Mutating a minibinder against an Arenibacter mobilization protein

The target was a mobilization protein from Arenibacter, possibly a single domain of it: MKRTYIRFRCSIYEKKLLKKRAQRAGISLSEYCRSSAFGNTVIERLTPEQLECCRTLVKYKNNFTSIGNMFRKRNPKLAHEVEKLAEEIRLHLYNFKKIKK

The starting design was an 80-residue minibinder: SEERKRRVREYGAQMLEALKKGDKKRAKELLKKIVEQIPVPPGAIAYRYYLLERLFDRMADKDPEAFVEAVVLAVAQLLN

Here is the predicted structure of the unmutated complex.
């Protein structure tokens, strides 16, 4: 698959903050921005247990997305229901960061 | 592990048989056994079962073969 670039403007302060968040998460700036834009939770200040929980939920989300893709042509109704589950997990990850418990 | 994947496939086959007979209680018991093959914390098991039970309620009667195949594939991917 060929890769390309996305560019956007931000303040110097915003650039420094994004770089720090990516560093704390242990990933590149590009990966941090891409993950955040797709609704993935990038964990910065969670306990080891909370971090493991979030990683497990990301795995479940990606797992249901994969099954949905496999069945999209063969069984669109099943694919739709499975993708609803993946979206529900995505919303849980977003709210988990806001609510904290 | 290869052993857990074999159990998942065996439970999946039994679940399909139960669904063909209309035995939903046994089918849901087998779904729980399939989910329990994933080595994760108990809360994560309960949440995964909750999601798959909702899929069960919507799809198992309409297309039991596709439902079972999707469940077995989903769990097998997590065991890799």
């Amino acid at each position: 698959m060929k890769r390309t670039y996305i560019r956007f403007r931000c303040s110097i302060y915003e650039k420094k903050l994004l770089k720090k968040r990516a560093q704390r998460a242990g990933i590149s700036l590009s990966e941090y921005c891409r993950s955040s834009a797709f609704g993935n939770t990038v964990i910065e200040r969670l306990t080891p247990e909370q971090l493991e929980c979030c990683r497990t939920l990301v795995k479940y989300k990606n797992n249901f997305t994969s099954i949905g893709n496999m069945f999209r042509k063969r069984n669109p109704k099943l694919a739709h229901e499975v993708e609803k589950l993946a979206e529900e997990i995505r919303l849980h990850l977003y709210n988990f960061k806001k609510i904290k418990k | 592990s290869e052993e857990r994947k074999r159990r998942v496939r065996e439970y999946g086959a039994q679940m399909l048989e139960a669904l063909k007979k209309g035995d939903k209680k046994r089918a849901k018991e087998l779904l729980k056994k399939i989910v329990e093959q994933i080595p994760v914390p108990p809360g994560a098991i309960a949440y995964r079962y909750y999601l798959l039970e909702r899929l069960f309620d919507r799809m198992a009667d309409k297309d039991p073969e596709a439902f079972v195949e999707a469940v077995v594939l989903a769990v097998a991917q997590l065991l890799n």

All structures and outcomes here were computed, and none was tested by experiment.

The first candidate, A44Y+Y47S, was predicted to be severely harmful. In the binder's third helix, Ala44 had made a backbone hydrogen bond to target Tyr60, and Tyr47 had rested against target Leu57. The mutant could not be placed reliably. Added bulk at 44 or the missing ring at 47 could have been responsible, and the starting design remained the current lead.

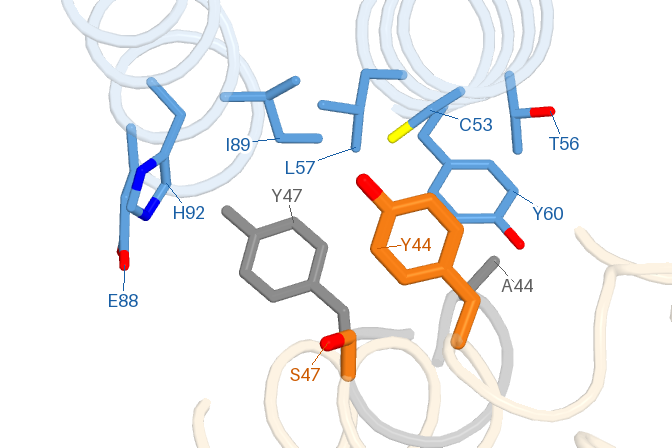
A44Y+Y47S laid onto the starting pose near target Leu57 and Tyr60, with old side chains in gray, new ones in orange and target residues in blue. The close-ups each come from a single predicted structure, whose polar contacts are dashed; the text counts only contacts that most of the models share.

L73M, in the binder's fourth helix, was predicted to be harmful. Leucine had packed against target Phe71, while methionine also reached Ile67 and Met70. The wider reach did not explain the loss, though a more flexible side chain can cost more to hold in place. Leu73 stayed.

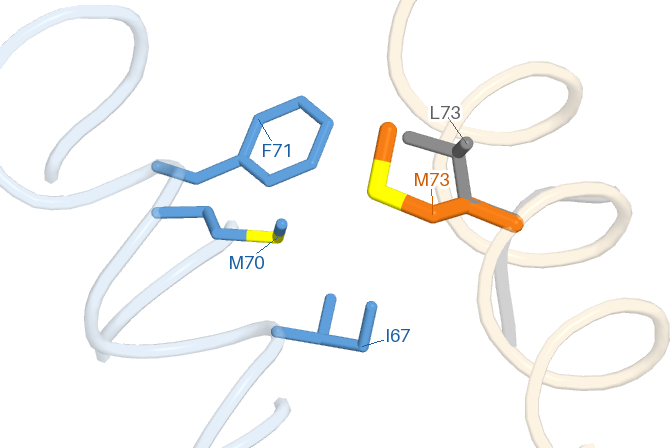
L73M with target Ile67, Met70 and Phe71.

L73Y+L78W also came out as harmful in the prediction and was dropped. These fourth-helix leucines had lain against the target, Leu73 on Phe71 and Leu78 on Tyr60 and Asn63. With large aromatics at both sites, the pose became uncertain. Crowding was plausible, but could not be assigned to either mutation.

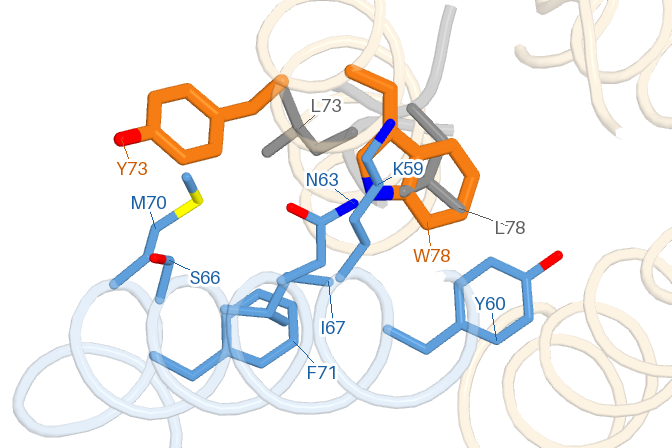
L73Y+L78W with target Tyr60, Asn63, Met70 and Phe71.

Q77L was predicted to harm the interface. Gln77, in the binder's fourth helix, had hydrogen-bonded to target Asn63. Leucine is similar in size but has no polar group to continue that bond, and no dependable pose emerged.

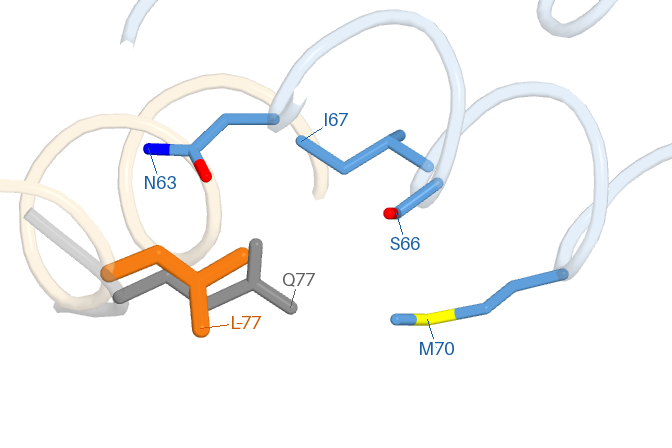
Q77L beside target Asn63, Ser66, Ile67 and Met70.

For Q77A, the prediction was again harmful. Alanine removed the amide that had met target Asn63, and the binder's placement was unclear. Since a small side chain fared poorly too, the lost hydrogen bond seemed a likelier cause than crowding. Gln77 was kept.

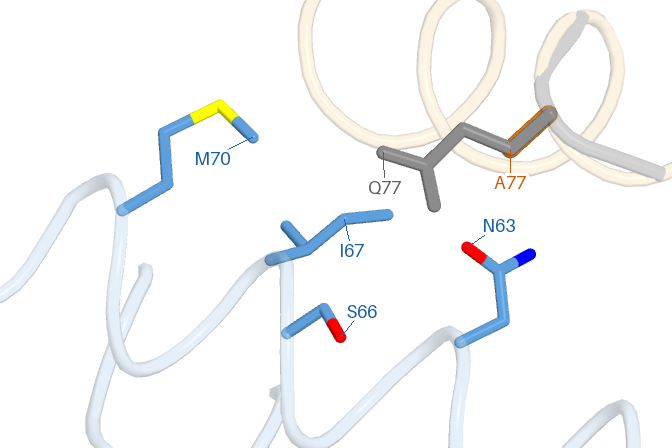
Q77A beside target Asn63, Ser66, Ile67 and Met70.

L51E+L55T was predicted to be very harmful and was discarded. From the binder's third helix, Leu51 had packed against target Phe64, Leu85 and Ile89, and Leu55 against target Leu78, Glu81 and Val82. No trustworthy complex was obtained. A charge and a short polar side chain probably suited this largely hydrophobic surface poorly, though their effects were not separated.

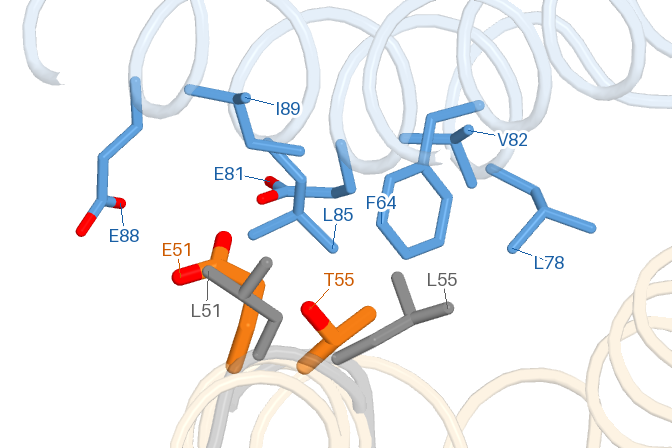
L51E+L55T laid onto the starting pose, facing target Phe64, Leu78, Val82, Leu85 and Ile89.

Y47L on its own was harmful by prediction. It replaced the binder ring that had touched target Leu57 with a shorter aliphatic group, leaving the binding mode unresolved. Hydrophobic character alone was apparently insufficient, suggesting that tyrosine's reach, flat shape or hydroxyl mattered. Tyr47 stayed.

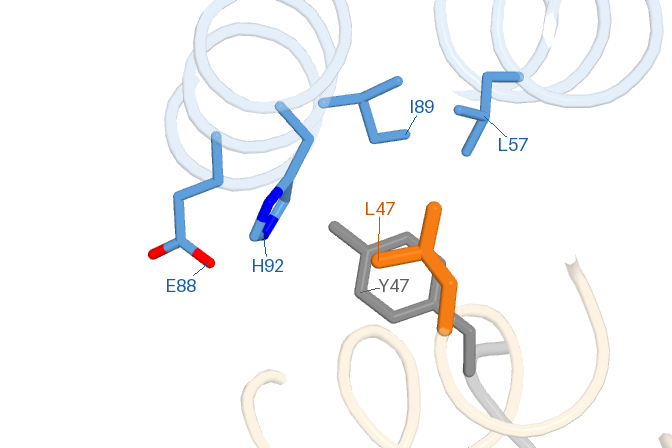
Y47L near target Leu57, Ile89 and His92.

Y50W+L55R was predicted to be harmful. In the third helix, binder Tyr50 had only grazed target Glu88, whereas Leu55 had sat against target Leu78, Glu81 and Val82. The candidate had no well-defined pose and was dropped. Despite the nearby glutamate, arginine may have fitted badly among the hydrophobic residues, but the tryptophan could also have contributed.

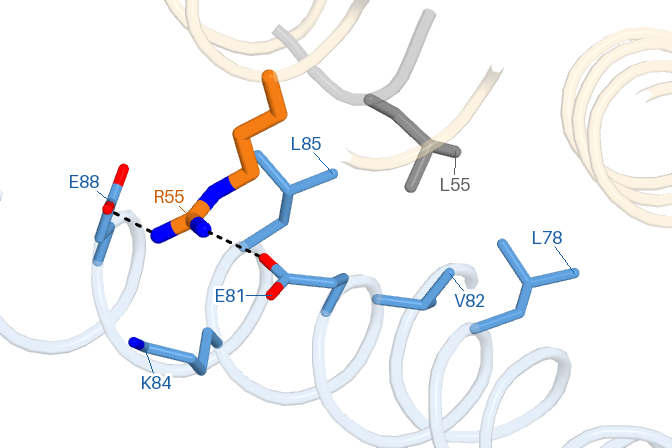
L55R with target Leu78, Glu81, Val82 and Leu85.

The prediction for R48E+L55V was harmful as well. Arg48, in the binder's third helix, had packed on target Tyr60 and hydrogen-bonded to Asn63. Glutamate shortened that side chain and reversed its charge, while valine offered less reach toward target Leu78 and Val82. Either could have caused the uncertain placement, and neither was kept.

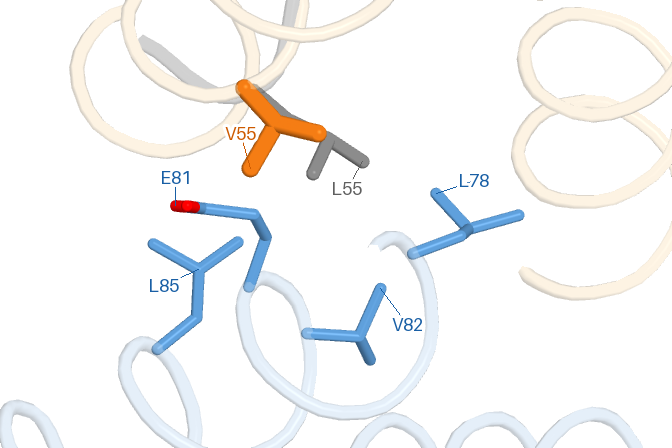
L55V with target Leu78, Glu81, Val82 and Leu85.

Q77H was predicted to be harmful, and its pose was unreliable. Histidine can form hydrogen bonds, but its rigid ring presents them differently from the glutamine that had met target Asn63. Together with the leucine and alanine results, this suggested that the site favored glutamine's particular length and geometry.

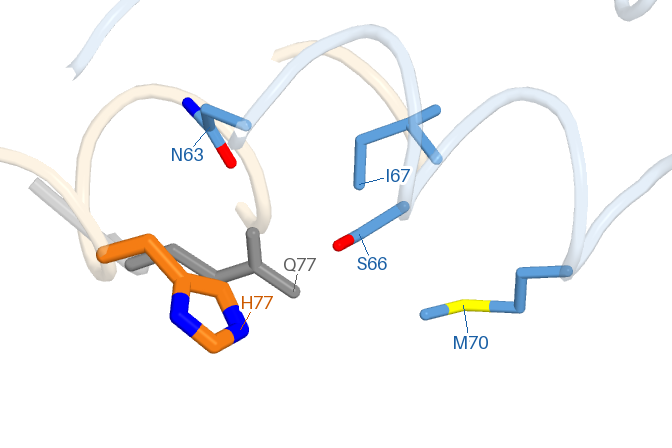
Q77H beside target Asn63, Ser66, Ile67 and Met70.

V40I+R54G proved harmful in the model. Val40, in a binder loop, had only brushed target Tyr60, while Arg54 in the third helix had formed a salt bridge with target Glu88. Glycine cannot make that bridge and tends to destabilize helices, making it the likelier, though unisolated, cause. No firm pose resulted, and the starting design was retained.

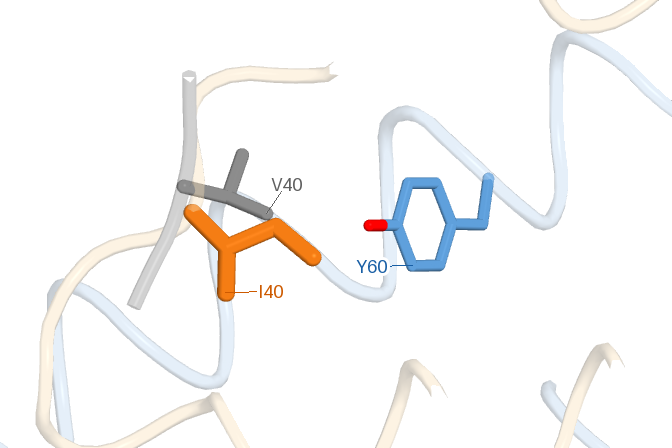
V40I near target Tyr60.

A44L+R58E was predicted to be helpful and became the current lead. Binder Leu44 packed against target Cys53 and Thr56, where alanine had offered a backbone hydrogen bond to Tyr60. Farther along the third helix, Arg58 had formed a salt bridge with target Glu81 while lying near the like-charged Lys84. Glu58 still touched Glu81, but now put negative charges together. The new leucine packing may have outweighed that cost, although relief of the repulsion from Lys84 could also have helped.

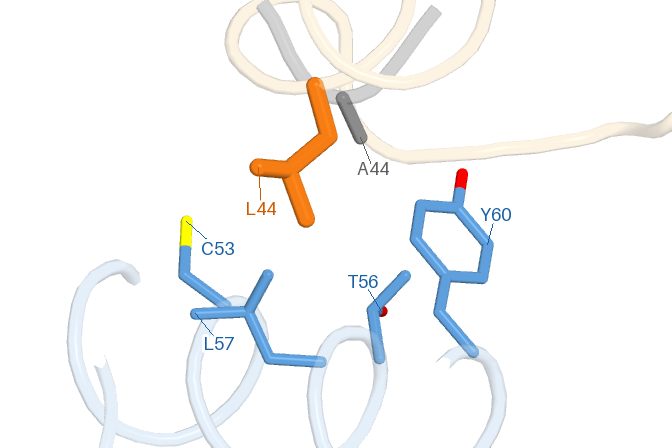
A44L with target Cys53, Thr56, Leu57 and Tyr60.

E58R+M59R, made on that lead, was predicted to be helpful and was carried forward. Restoring binder Arg58 recovered the salt bridge to target Glu81, along with the proximity to Lys84. Next to it, Arg59 packed against target Lys77, Leu78 and Glu81 just as methionine had, presumably through its long aliphatic stem. Elsewhere, the binder's Leu44 backbone bonded to target Tyr60, binder Tyr47 met that same ring, and binder Arg48 bonded to target Asn63. Better charge pairing was a plausible reason, but neither mutation could be credited alone.

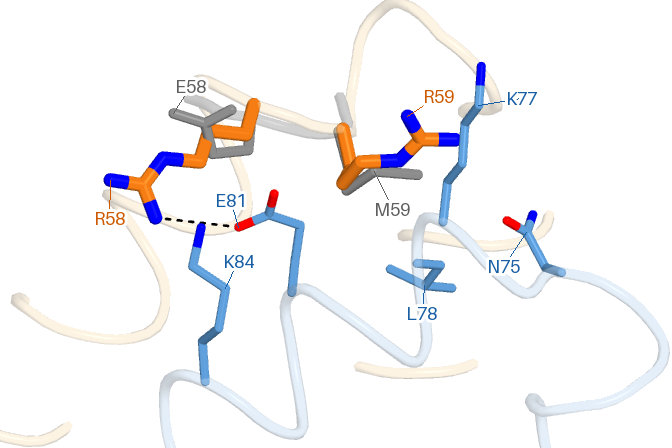
E58R+M59R with target Lys77, Leu78, Glu81 and Lys84.

R54Y+E69D was predicted to be strongly harmful, so the current lead stood. Binder Arg54 had paired with target Glu88, and Glu69 in the fourth helix had paired with target Arg74 while packing on Phe71. Tyrosine removed the charge at one site and aspartate shortened the reach at the other. The complex could not be modelled with confidence, perhaps because both salt bridges were disturbed.

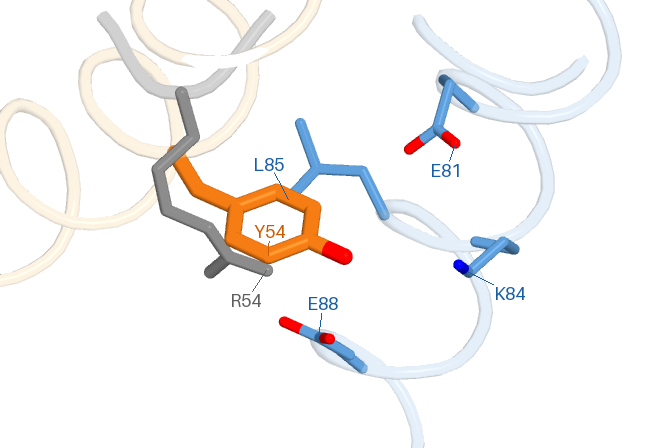
R54Y with target Glu81, Lys84, Leu85 and Glu88.

L78V was harmful according to the prediction. In the current lead, binder Leu78 lay against target Lys59, Tyr60 and Asn63, but valine scarcely reached Asn63. Binder Arg48 also lost its packing on target Phe64, as did binder Ala74 on target Ile67. The shorter side chain seemed to loosen the surrounding interface, and leucine was retained.

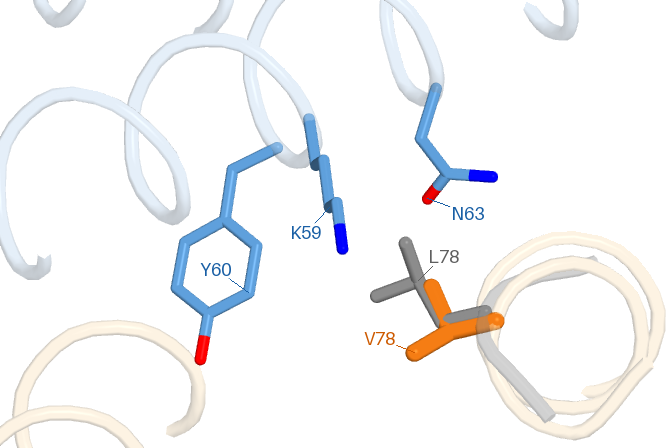
L78V with target Lys59, Tyr60 and Asn63.

F67Y, in the fourth helix, was predicted to be harmful and was set aside. Either ring made only glancing contact with target Leu78, so the local contacts did not explain the result. Farther away, binder Pro41 gained packing on target Glu52, Cys53 and Thr56, while binder Leu44 lost its backbone bond to target Tyr60, binder Tyr47 left that ring, and binder Arg48 lost its bond to target Asn63. The added hydroxyl may have shifted the binder unfavorably.

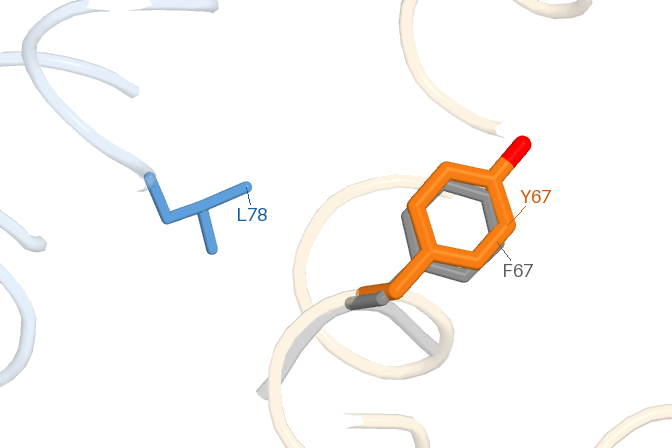
F67Y near target Leu78.

A66K+A70V was also predicted to do harm. In the fourth helix, Ala66 had hardly touched the target and Ala70 had packed on target Phe71. Lys66 reached Phe71 but came close to the positively charged target Arg74, and Val70 extended its packing to target Ile67 and Leu78. Binder Leu44 and Leu55 gained contact with target Leu57 and Leu85, respectively, while binder Ala74 lost target Ile67. Repulsion or crowding may have outweighed the extra packing, and both alanines stayed.

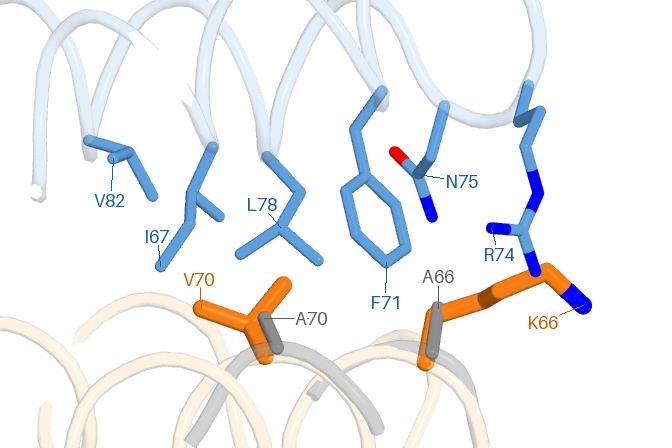
A66K+A70V with target Ile67, Phe71, Arg74 and Leu78.

R54H was predicted to be harmful and was not kept. The salt bridge to target Glu88 disappeared, leaving the shorter, mostly neutral histidine in faint contact with target Leu85. As with F67Y, binder Pro41 gained packing while binder residues 44, 47 and 48 lost contacts with target Tyr60 or Asn63. This single mutation supported a long, positive side chain at 54, consistent with the pairs containing glycine or tyrosine there.

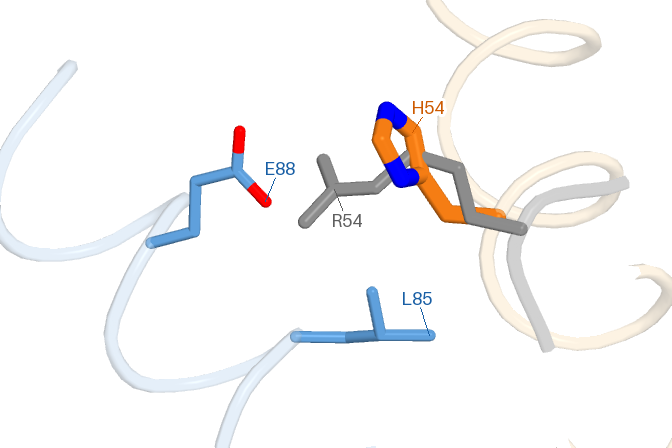
R54H with target Leu85 and Glu88.

R48Y was predicted to be very helpful and became the current lead. Like the arginine before it, binder Tyr48 packed against target Tyr60 and Phe64 and hydrogen-bonded to Asn63. Binder Leu73 regained contact with target Phe71, while binder Leu78 lost target Lys59. The largely unchanged partners did not account for so large a gain. A rigid, uncharged ring may have fitted the aromatic patch better, with its hydroxyl able to preserve the polar contact.

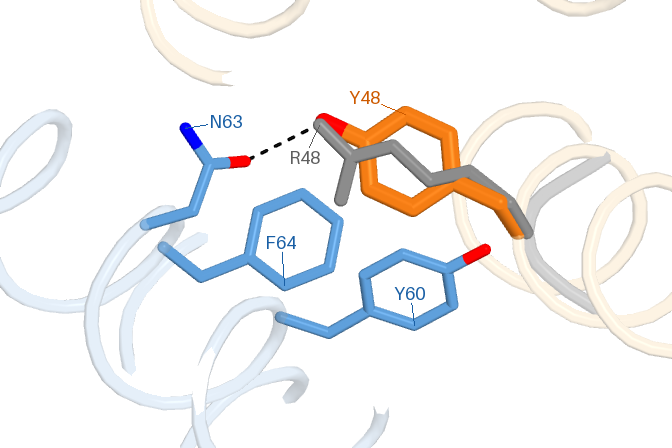
R48Y with target Tyr60, Asn63 and Phe64.

The best design overall carried A44L+R48Y+M59R, with position 58 back at its original arginine. Its modelled interface was confident and far better than that of the starting design: SEERKRRVREYGAQMLEALKKGDKKRAKELLKKIVEQIPVPPGLIAYYYYLLERLFDRRADKDPEAFVEAVVLAVAQLLN

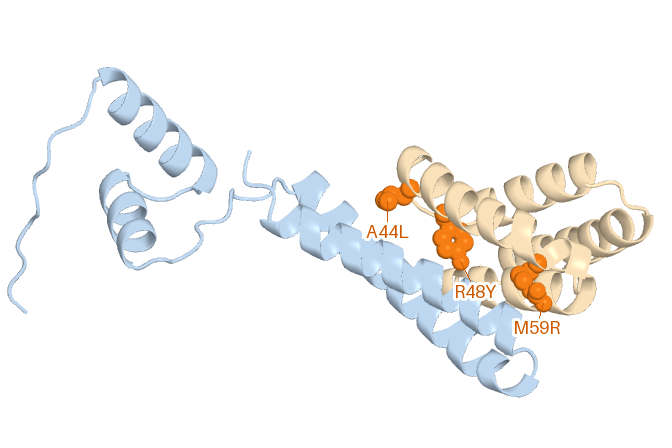
The final complex, with the target in pale blue, the binder in pale orange and the side chains that differ from the start as orange spheres.

The predictions favored a binder whose third and fourth helices covered the target's hydrophobic face. Tyrosine at binder position 48, against target Tyr60 and Phe64, gave the clearest gain. Binder Tyr47 lay against target Leu57, Tyr60, Ile89 and His92, and Leu44, introduced only as part of a pair, covered target Cys53 and Thr56. Binder leucines 51, 52 and 55 packed on the patch around target Phe64, Leu78, Val82 and Leu85. In the fourth helix, leucine was preferred at 73 and 78, beside the small Ala70 and Ala74.

Around that core, the predictions favored polar side chains with the right reach and charge: binder Gln77 for target Asn63 and Ser66, and binder Arg54, Arg58 and Glu69 for target Glu88, Glu81 and Arg74, respectively. Arginine was accommodated at binder position 59. The predictions argued against replacing Gln77 or Arg54, shortening Tyr47 or Leu78, and adding a hydroxyl to Phe67 in the binder. On the weaker evidence of paired mutations, they also disfavored polar or smaller residues at 51 and 55, and lysine at 66 near target Arg74. Touching more target residues did not by itself improve predicted binding.